The surface this antibody Fv covers is formed by a helix, its neighbouring loops and adjoining strands, where charged side chains surround a hydrophobic patch. It belongs to the RQC P-site tRNA stabilizing factor from Acidithiobacillaceae.

Target sequence: MRLDLFLKMSRLIKRRSLAKEICDAGCVHINGRVAKAGAEVKAADVLTIDIRERLIRARILRLPQRVEGPEGVVEMLSEVPE

Starting design: VH: QVQLQESGPGLVKPSETLSLTCTVSGGSISSSKDLWGWIRQPPGKGLEWIGSILYTGRTYYNPSLKSRVTISVDTSKNQFSLKMNSMTAADTAVYYCARGESLDSDDIFPGGLTPFAYWGQGTLVTVSS VL: QSALTQPPSVSGAPGQRVAISCTGSSAYIGESHPVHWYQQLPRTAPKLLIYGANKRPSGVPDRFSGSQSGTSASLVITGLQPEDEADYFCQSLRLSERLRVFGTGTKVTVL

This is the structural model for those sequences.
């Protein structure tokens, strides 16, 4: 599943066009690597979303088949000190 | 009510390092919803964001200043600090510390918005030649 | 060139309406990075006036309002009061650099 679609489908970012913009601005990482909107995601991947000086870390539990979540689709992770 | 107070020297020699501390009272540096910022204003001019820090120590810097700026936090003292190396006359400004409070307003991203809702009174730092 | 441009000054008599523009590119103003507004009274720290383009914090009079469309934002003061004489700054985020940017500032003068 594309990263931008997953962000929309999981309700982490409510609109796909905004998810694409945020990914292409370099604000999202998959397993610690910066990712573009078209990158593929899978279960067990760890996403980091870093915008507005706010950090959200989430582990993918499953790929949704409809717009649903984030509860049950991702596991929210604690922020990690630098 | 949360209050912020800047402290540090008002006079810095050229090429030396500025060191400022912001002491927070009426609240604590412990929430994932807050960010703690440094902003400066040259006399008679506009505002420039220097950087921000989260209670975890995660930092965000103005790219134009990043090479000479370090922001740190000490949650046990309820303080956060600014160090800026290689000071010049162009760095003469009032320096503010500020708290970005997460305001519950965002329907797009669950992190919300963090405008600077609380400011210190500011401290003038002069770089004398 | 400044990333967020404001008129240097605006003026009005008491009771009048004034508007302050804040203009940028889509890199600086957009739905994912809405504008905030700060009021700075003479020789004081800035104070949050409007956040998220159009929201007033508690204690800000309703004669202050904000709006945002495309790459432009506006602060409007209706019923202008002598105490509104101050500098006004917009602030946004350059998303790709996670850079907070303040506008050039507008001095409001009450005649």
């Amino acid at each position: 599943m594309r990263l931008d679609l997953f962000l929309k489908m999981s309700r982490l970012i409510k609109r796909r066009s905004l998810a694409k913009e945020i990914c292409d601005a370099g604000c999202v990482h998959i397993n610690g690597r910066v990712a573009k909107a078209g990158a593929e995601v899978k279960a067990a991947d760890v996403l980091t979303i870093d915008i507005r000086e706010r950090l959200i870390r989430a582990r993918i539990l499953r790929l949704p088949q409809r717009v649903e979540g984030p509860e049950g689709v991702v596991e929210m992770l604690s922020e990690v000190p630098e | 009510q949360v209050q912020l107070q800047e402290s540090g020297p008002g006079l810095v020699k050229p090429s030396e390092t500025l060191s400022l501390t912001c002491t927070v009272s009426g609240g604590s540096i412990s929430s994932s919803k807050d960010l703690w910022g440094w902003i400066r204003q040259p006399p008679g001019k506009g505002l420039e964001w220097i950087g921000s820090i989260l209670y975890t120590g995660r930092t965000y810097y103005n790219p134009s200043l990043k090479s000479r700026v370090t922001i740190s936090v000490d949650t046990s003292k309820n303080q956060f600090s600014l160090k800026m190396n290689s000071m010049t006359a162009a760095d003469t400004a009032v320096y503010y510390c500020a708290r970005g409070e997460s305001l519950d307003s965002d329907d797009i991203f669950p992190g919300g918005l963090t405008p600077f809702a609380y400011w210190g009174q500011g401290t003038l730092v002069t770089v004398s030649s | 060139q400044s990333a967020l441009t404001q008129p240097p000054s605006v003026s009005g008599a008491p009771g009048q309406r004034v508007a302050i523009s804040c203009t940028g590119s889509s890199a600086y103003i957009g739905e994912s990075h809405p504008v905030h507004w700060y009021q700075q009274l003479p020789r004081t720290a800035p104070k949050l006036l409007i956040y998220g383009a159009n929201k007033r914090p508690s204690g800000v009079p309703d004669r202050f309002s904000g709006s945002q469309s495309g790459t432009s934002a506006s602060l409007v003061i209706t019923g202008l009061q002598p105490e509104d004489e101050a500098d006004y700054f917009c602030q946004s985020l350059r998303l790709s650099e996670r850079l907070r940017v303040f506008g050039t500032g507008t001095k409001v003068t009450v005649l």

Numbering runs sequentially along each chain. Binder residues are marked heavy-chain or light-chain, and all others belong to the target. Every structure and outcome here is a computed prediction, untested by experiment.

The first mutant combines heavy-chain Gly111Trp with light-chain Arg98Lys, and predicted binding is stronger. In CDR-H3, glycine offers only a backbone hydrogen bond to Arg54. Tryptophan lies against Arg54 and Ile56, and its backbone bonds to Arg52. In CDR-L3, lysine still touches Asp50 but gives up arginine's salt bridge and hydrogen bonds. The added ring surface plausibly helps, though this pair cannot separate the effects. Both edits carry forward.

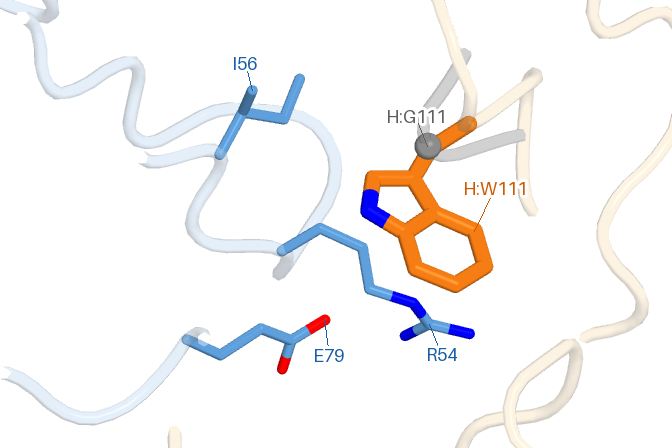
Heavy-chain Gly111Trp beside Arg54, Ile56 and Glu79, with the old side chain gray, the new orange and target residues blue. Dashes in these pictures mark polar contacts in a single prediction; a bond that most other predictions lack is treated as absent in the text.

Light-chain Leu95Met/Arg100Lys scores below the best design so far. Methionine keeps leucine's contacts with Ala25, Cys27 and Ile51 and adds Ile22, while lysine preserves the salt bridge to Glu53. The contacts do not explain the decline, and both CDR-L3 edits are dropped.

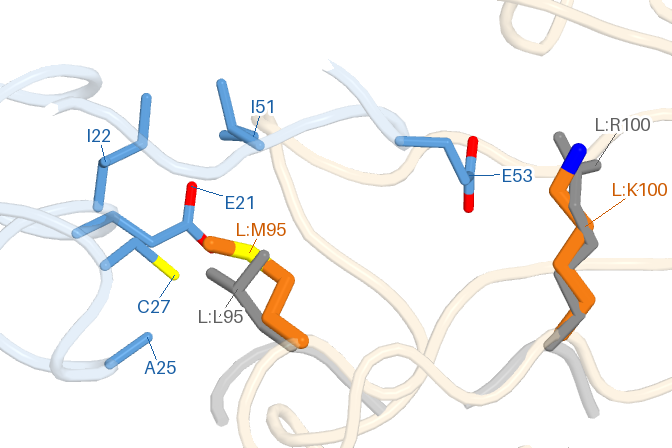
Light-chain Leu95Met/Arg100Lys with Ile22, Ala25, Cys27, Ile51 and Glu53.

Heavy-chain Thr114Pro is predicted to impair binding severely. Threonine only grazes Arg52 and Glu53, yet the mutant cannot be placed on the target with confidence. Proline restricts the backbone, so it may alter the shape of CDR-H3 in this design.

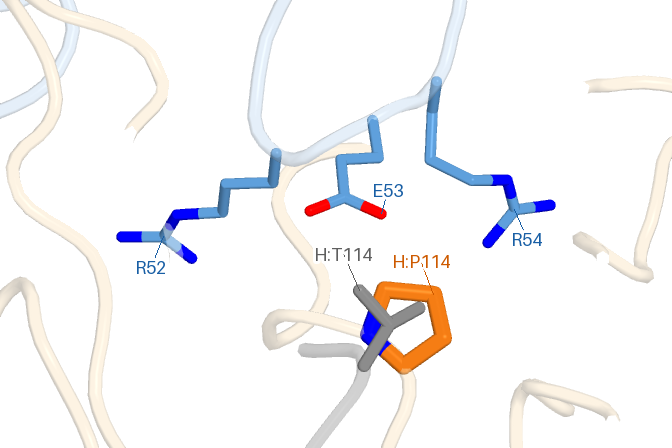
Heavy-chain Thr114Pro near Arg52, Glu53 and Arg54.

Light-chain Ser32Leu leaves predicted binding about the same. This CDR-L1 serine rests on the helix at Leu18 and Ile22 and hydrogen-bonds to Glu21. Leucine replaces those bonds with packing against Glu21 and a backbone bond to Arg52, while several heavy-chain contacts with Arg54 disappear. Gains and losses may cancel, and serine stays.

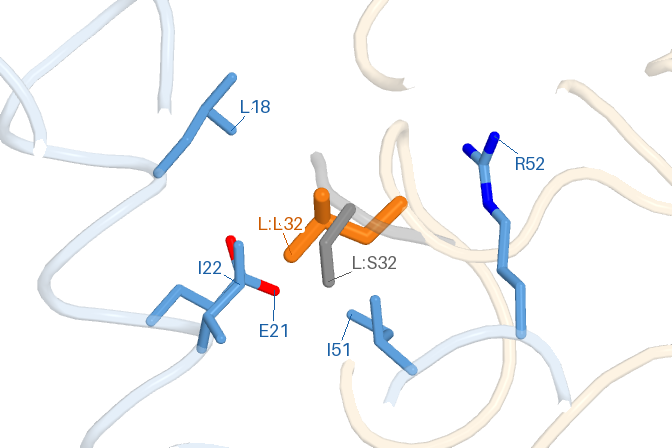
Light-chain Ser32Leu among Leu18, Glu21, Ile22 and Arg52.

With light-chain Leu93Lys, predicted binding is stronger. Leucine makes no lasting target contact from this CDR-L3 position, whereas lysine forms a salt bridge with Glu53. The new charge pair probably outweighs the lost backbone bond between heavy-chain Trp111 and Arg52. The edit is kept.

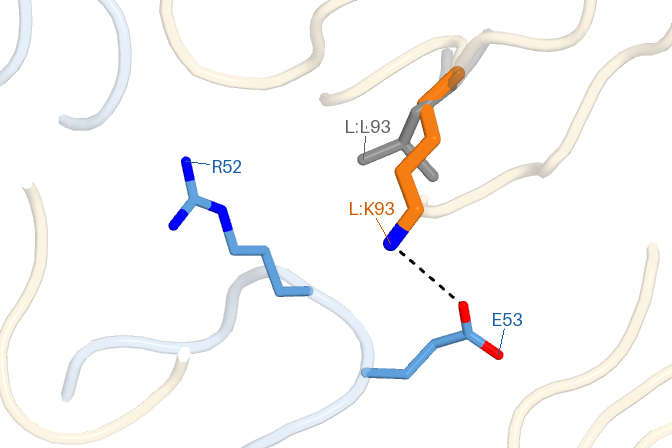
Light-chain Leu93Lys near Arg52 and Glu53.

Heavy-chain Leu54Thr/Gly112Leu scores far below the best design so far. Beforehand, the CDR-H2 leucine leans on Arg54 and the CDR-H3 glycine just brushes Arg52. Afterward, there is no reliable model of the complex. A bulky replacement for glycine could strain the loop, but either edit may be responsible.

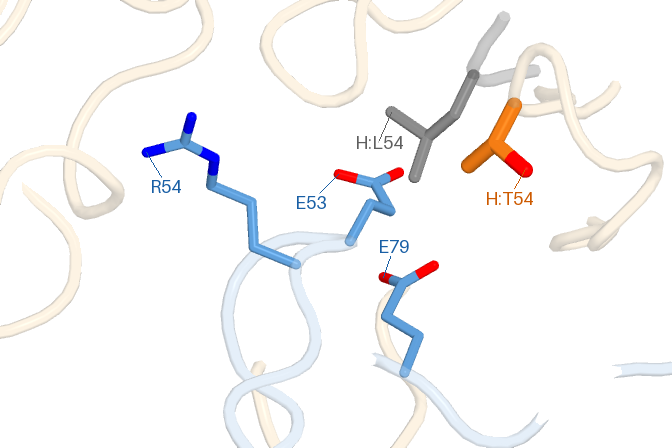
Heavy-chain Leu54Thr near Glu53, Arg54 and Glu79.

Light-chain Ser32Leu returns, now alongside light-chain Lys93, and predicted binding is much weaker. Leucine again trades the Glu21 hydrogen bonds for packing on the helix. Heavy-chain Ser52 also loses its bond to Glu53, and heavy-chain Asp107 its backbone bond to Lys14. The local trade resembles the earlier, neutral one, so the cost seems to depend on the surrounding design.

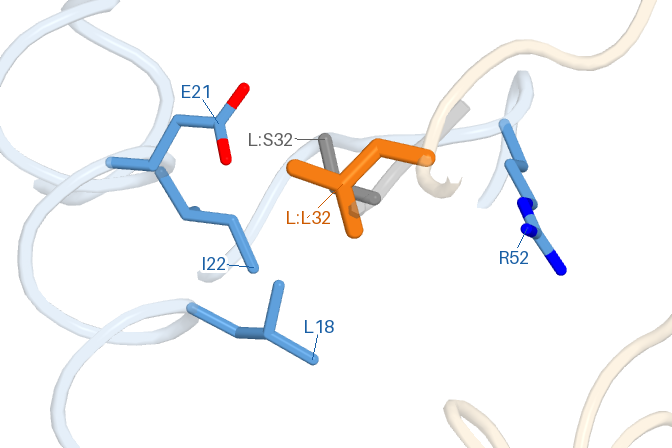
Light-chain Ser32Leu with Leu18, Glu21, Ile22 and Arg52.

Light-chain Gly30Ala scores about level with the best design so far. Both residues sit at the fringe of CDR-L1, scarcely reaching Glu21. Light-chain Glu31 now lies close to the like charge of Glu21, without an evident net penalty. Glycine is retained.

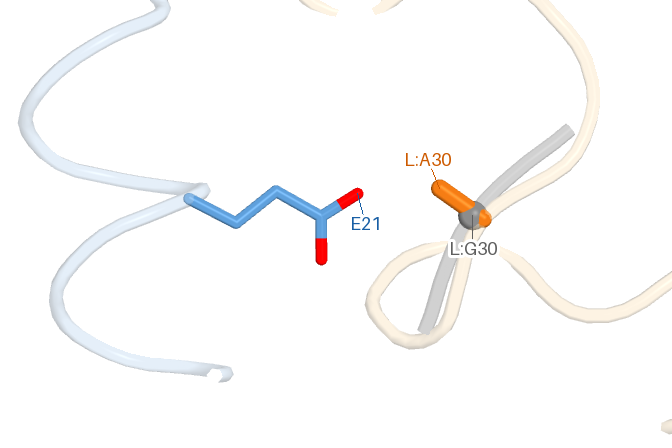
Light-chain Gly30Ala beside Glu21.

Heavy-chain Thr114Pro together with light-chain Ser32Leu is predicted to impair binding. Proline, like threonine, only skims Arg52, and leucine keeps the Ile22 contact but loses the Glu21 bonds. CDR-H2 gains contacts with Glu79 and Glu82, while others with Arg54 and Lys14 vanish. A bound arrangement survives here, so proline does not always prevent one. Neither edit is kept.

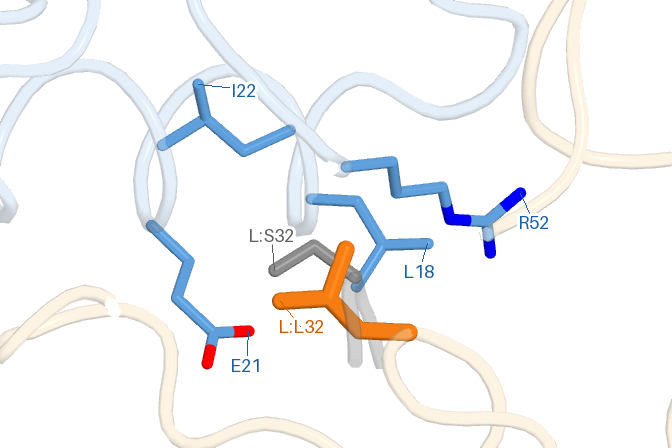
Light-chain Ser32Leu facing Leu18, Glu21, Ile22 and Arg52.

For light-chain Ser32Val, predicted binding is far weaker. Valine preserves the Ile22 contact and the backbone bond to Arg52, but it has no hydroxyl to offer Glu21. Heavy-chain contacts with Glu53 and Arg54 are lost too. In this background, serine's polar grip on the helix appears more useful than added hydrophobic bulk.

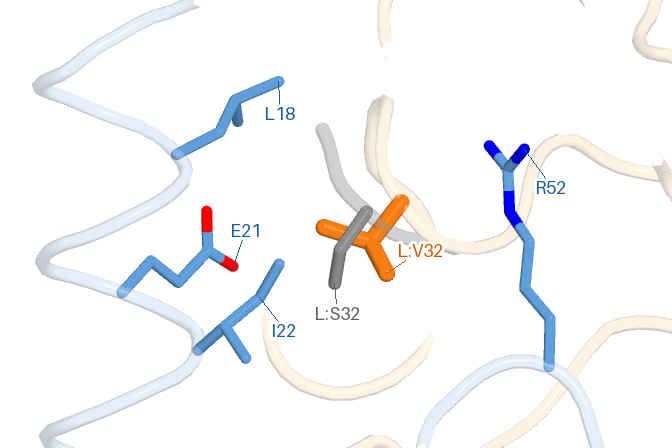
Light-chain Ser32Val with Leu18, Glu21, Ile22 and Arg52.

The mutant pairing heavy-chain Asp107Arg with light-chain Lys93Thr scores far below the best design so far. The CDR-H3 aspartate bonds to the Lys14 backbone, touches Leu18 and forms a salt bridge with Arg52, while the lysine pairs with Glu53. The edits remove both charge pairs and put a positive group near Arg52, which may explain why no dependable complex emerges.

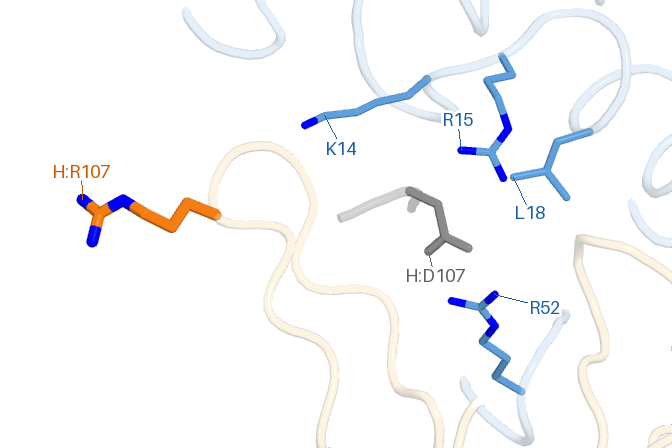
Heavy-chain Asp107Arg, laid onto the earlier design's pose, near Lys14, Arg15, Leu18 and Arg52.

Heavy-chain Leu54Asn is predicted to improve binding. Leucine's packing on Arg54 gives way to a hydrogen bond with the Glu53 backbone. Neighbouring heavy-chain Tyr55 and Thr56 pick up Glu79, and heavy-chain Trp111 regains its bond to Arg52. A small, neutral amide seems well suited to this polar edge, and the edit carries forward.

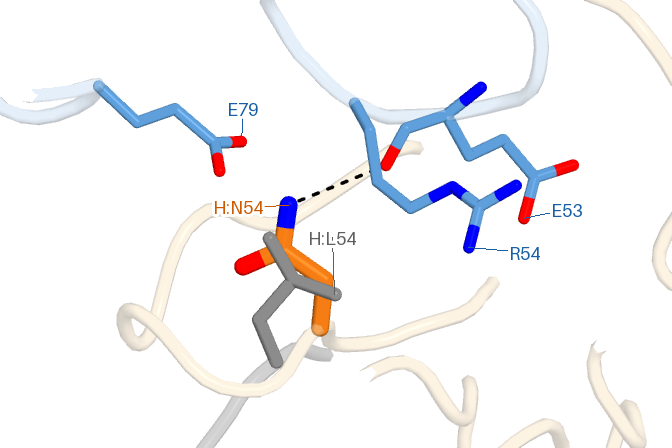
Heavy-chain Leu54Asn beside Glu53, Arg54 and Glu79.

Predicted binding is weaker with heavy-chain Leu35Arg. This CDR-H1 leucine lies against Glu53 and Arg54. Arginine keeps touching Glu53 and bonds to the backbone of Arg52 and Glu53, but the Arg54 packing goes, as do heavy-chain bonds from Lys33 to Arg54 and Ser105 to Arg52. A long positive side chain may fit poorly between two target arginines, so leucine stays.

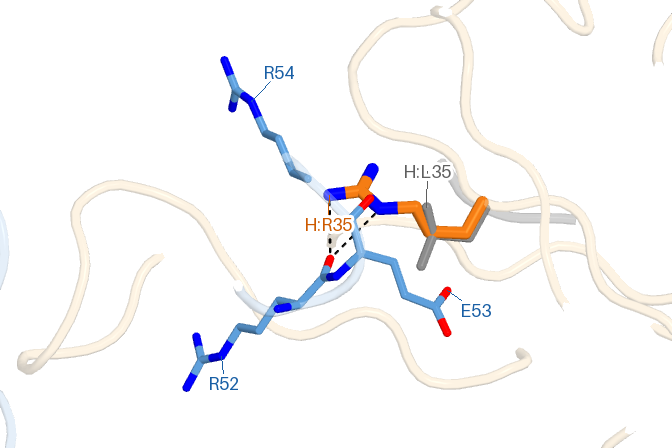
Heavy-chain Leu35Arg with Arg52, Glu53 and Arg54.

Heavy-chain Asp107Arg/Gly112Leu is predicted to impair binding greatly. Arginine holds none of aspartate's contacts with Lys14, Leu18 and Arg52, and leucine only brushes Arg52 and Arg54. Heavy-chain Phe109 also loses its backbone bond to Leu12, suggesting that CDR-H3 is displaced. Each edit has now appeared in two very poor mutants, but never alone.

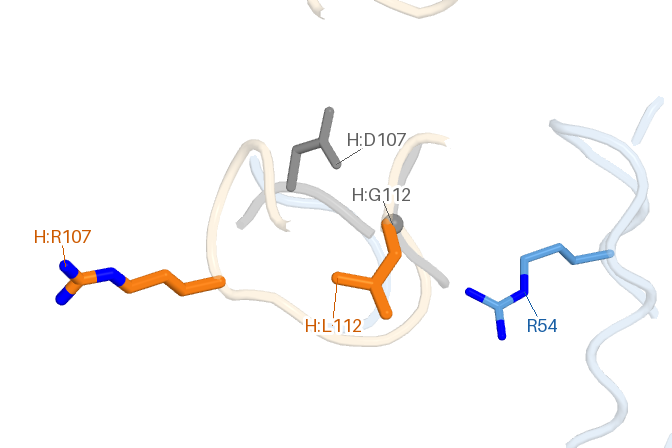
Heavy-chain Asp107Arg/Gly112Leu near Arg54, with the old binder laid onto the new pose.

Heavy-chain Tyr60Asp with light-chain Ser32Arg gives much weaker predicted binding. The CDR-H2 tyrosine packs against Asp50 and Glu53 and hydrogen-bonds to Asp50 and the Arg54 backbone, while the serine holds Glu21, Ile22 and Arg52. The mutant's placement is too uncertain to read new contacts. Aspartate could repel the two acids, and arginine could crowd the helix.

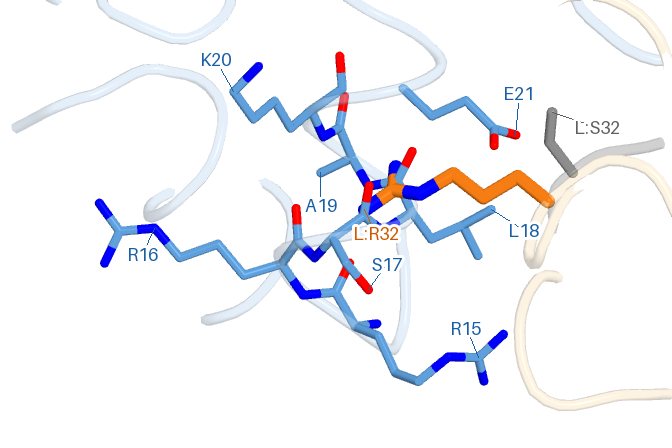
Light-chain Ser32Arg, laid onto the earlier design's pose, beside the stretch from Arg15 to Glu21.

Reverting with light-chain Lys98Arg makes little difference to predicted binding. Lysine merely touches Asp50, whereas arginine restores the salt bridge, a bond to the Gly26 backbone and packing on Cys27. Extra contacts evidently need not bring a gain. This hints that heavy-chain Trp111 drove the first mutant's improvement, although the background has since changed. Lysine remains.

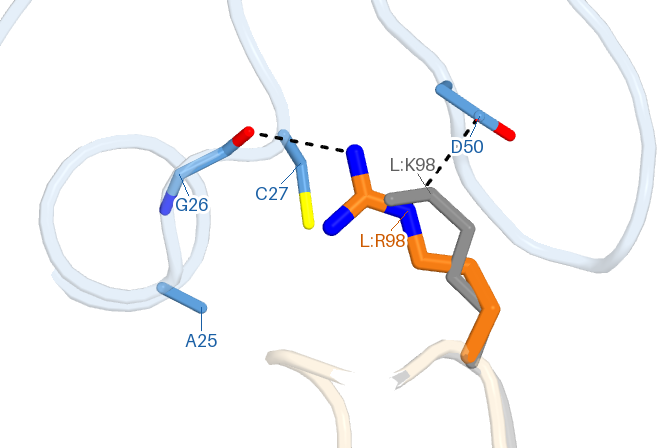
Light-chain Lys98Arg with Ala25, Gly26, Cys27 and Asp50.

Heavy-chain Asn54Asp/Asp106Ser scores below the best design so far. Asparagine's bond to the Glu53 backbone is replaced by a negative charge close to Glu79. In CDR-H3, serine gives up the salt bridge to Lys14 and hardly reaches it. Both changes look electrostatically unfavorable, and their shares cannot be separated. Neither is adopted.

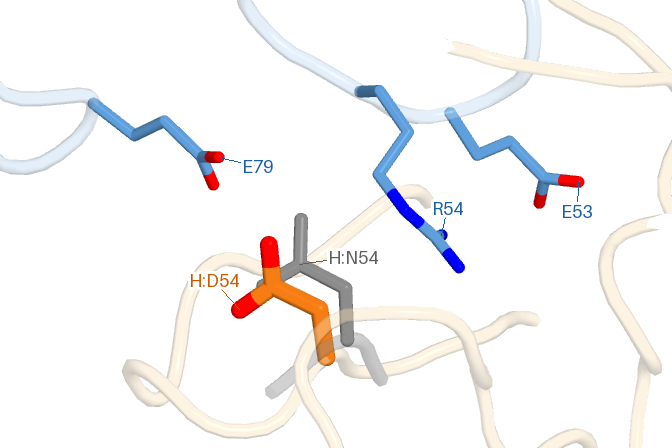
Heavy-chain Asn54Asp near Glu53, Arg54 and Glu79.

The best design overall carries heavy-chain Leu54Asn/Gly111Trp and light-chain Leu93Lys/Arg98Lys. It scores far above the starting design, and its interface is modelled with confidence.

Final design: VH: QVQLQESGPGLVKPSETLSLTCTVSGGSISSSKDLWGWIRQPPGKGLEWIGSINYTGRTYYNPSLKSRVTISVDTSKNQFSLKMNSMTAADTAVYYCARGESLDSDDIFPWGLTPFAYWGQGTLVTVSS VL: QSALTQPPSVSGAPGQRVAISCTGSSAYIGESHPVHWYQQLPRTAPKLLIYGANKRPSGVPDRFSGSQSGTSASLVITGLQPEDEADYFCQSKRLSEKLRVFGTGTKVTVL

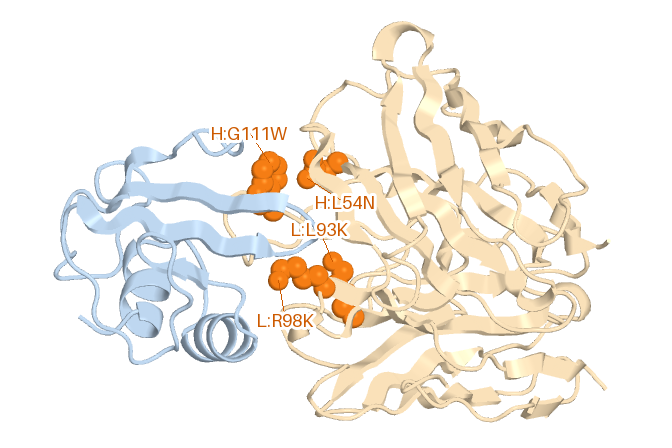
The whole final complex, with the target pale blue, the binder pale orange and side chains that differ from the start as orange spheres.

For this target, the predictions favor a binder that surrounds the Arg52, Glu53 and Arg54 stretch. They favor positive light-chain Lys93 and Arg100 at Glu53, neutral heavy-chain Asn54 at its backbone, and heavy-chain Leu35, Tyr60 and Trp111 as packing surfaces. Acidic heavy-chain Asp106 and Asp107 complement Lys14 and Arg52. Hydrophobic heavy-chain Ile108 and Phe109 and light-chain Leu95 cover nonpolar ground, while small, polar light-chain Ser32 suits Glu21. Light-chain position 98 accepts either lysine or arginine.

The predictions disfavor hydrophobic replacements for light-chain Ser32 once light-chain Lys93 is present, arginine at heavy-chain 35 and proline at heavy-chain 114. On the weaker evidence of paired edits, they also argue against bulk at heavy-chain 112, a positive charge at heavy-chain 107, and acids at heavy-chain 54 or 60, where the target is already negative.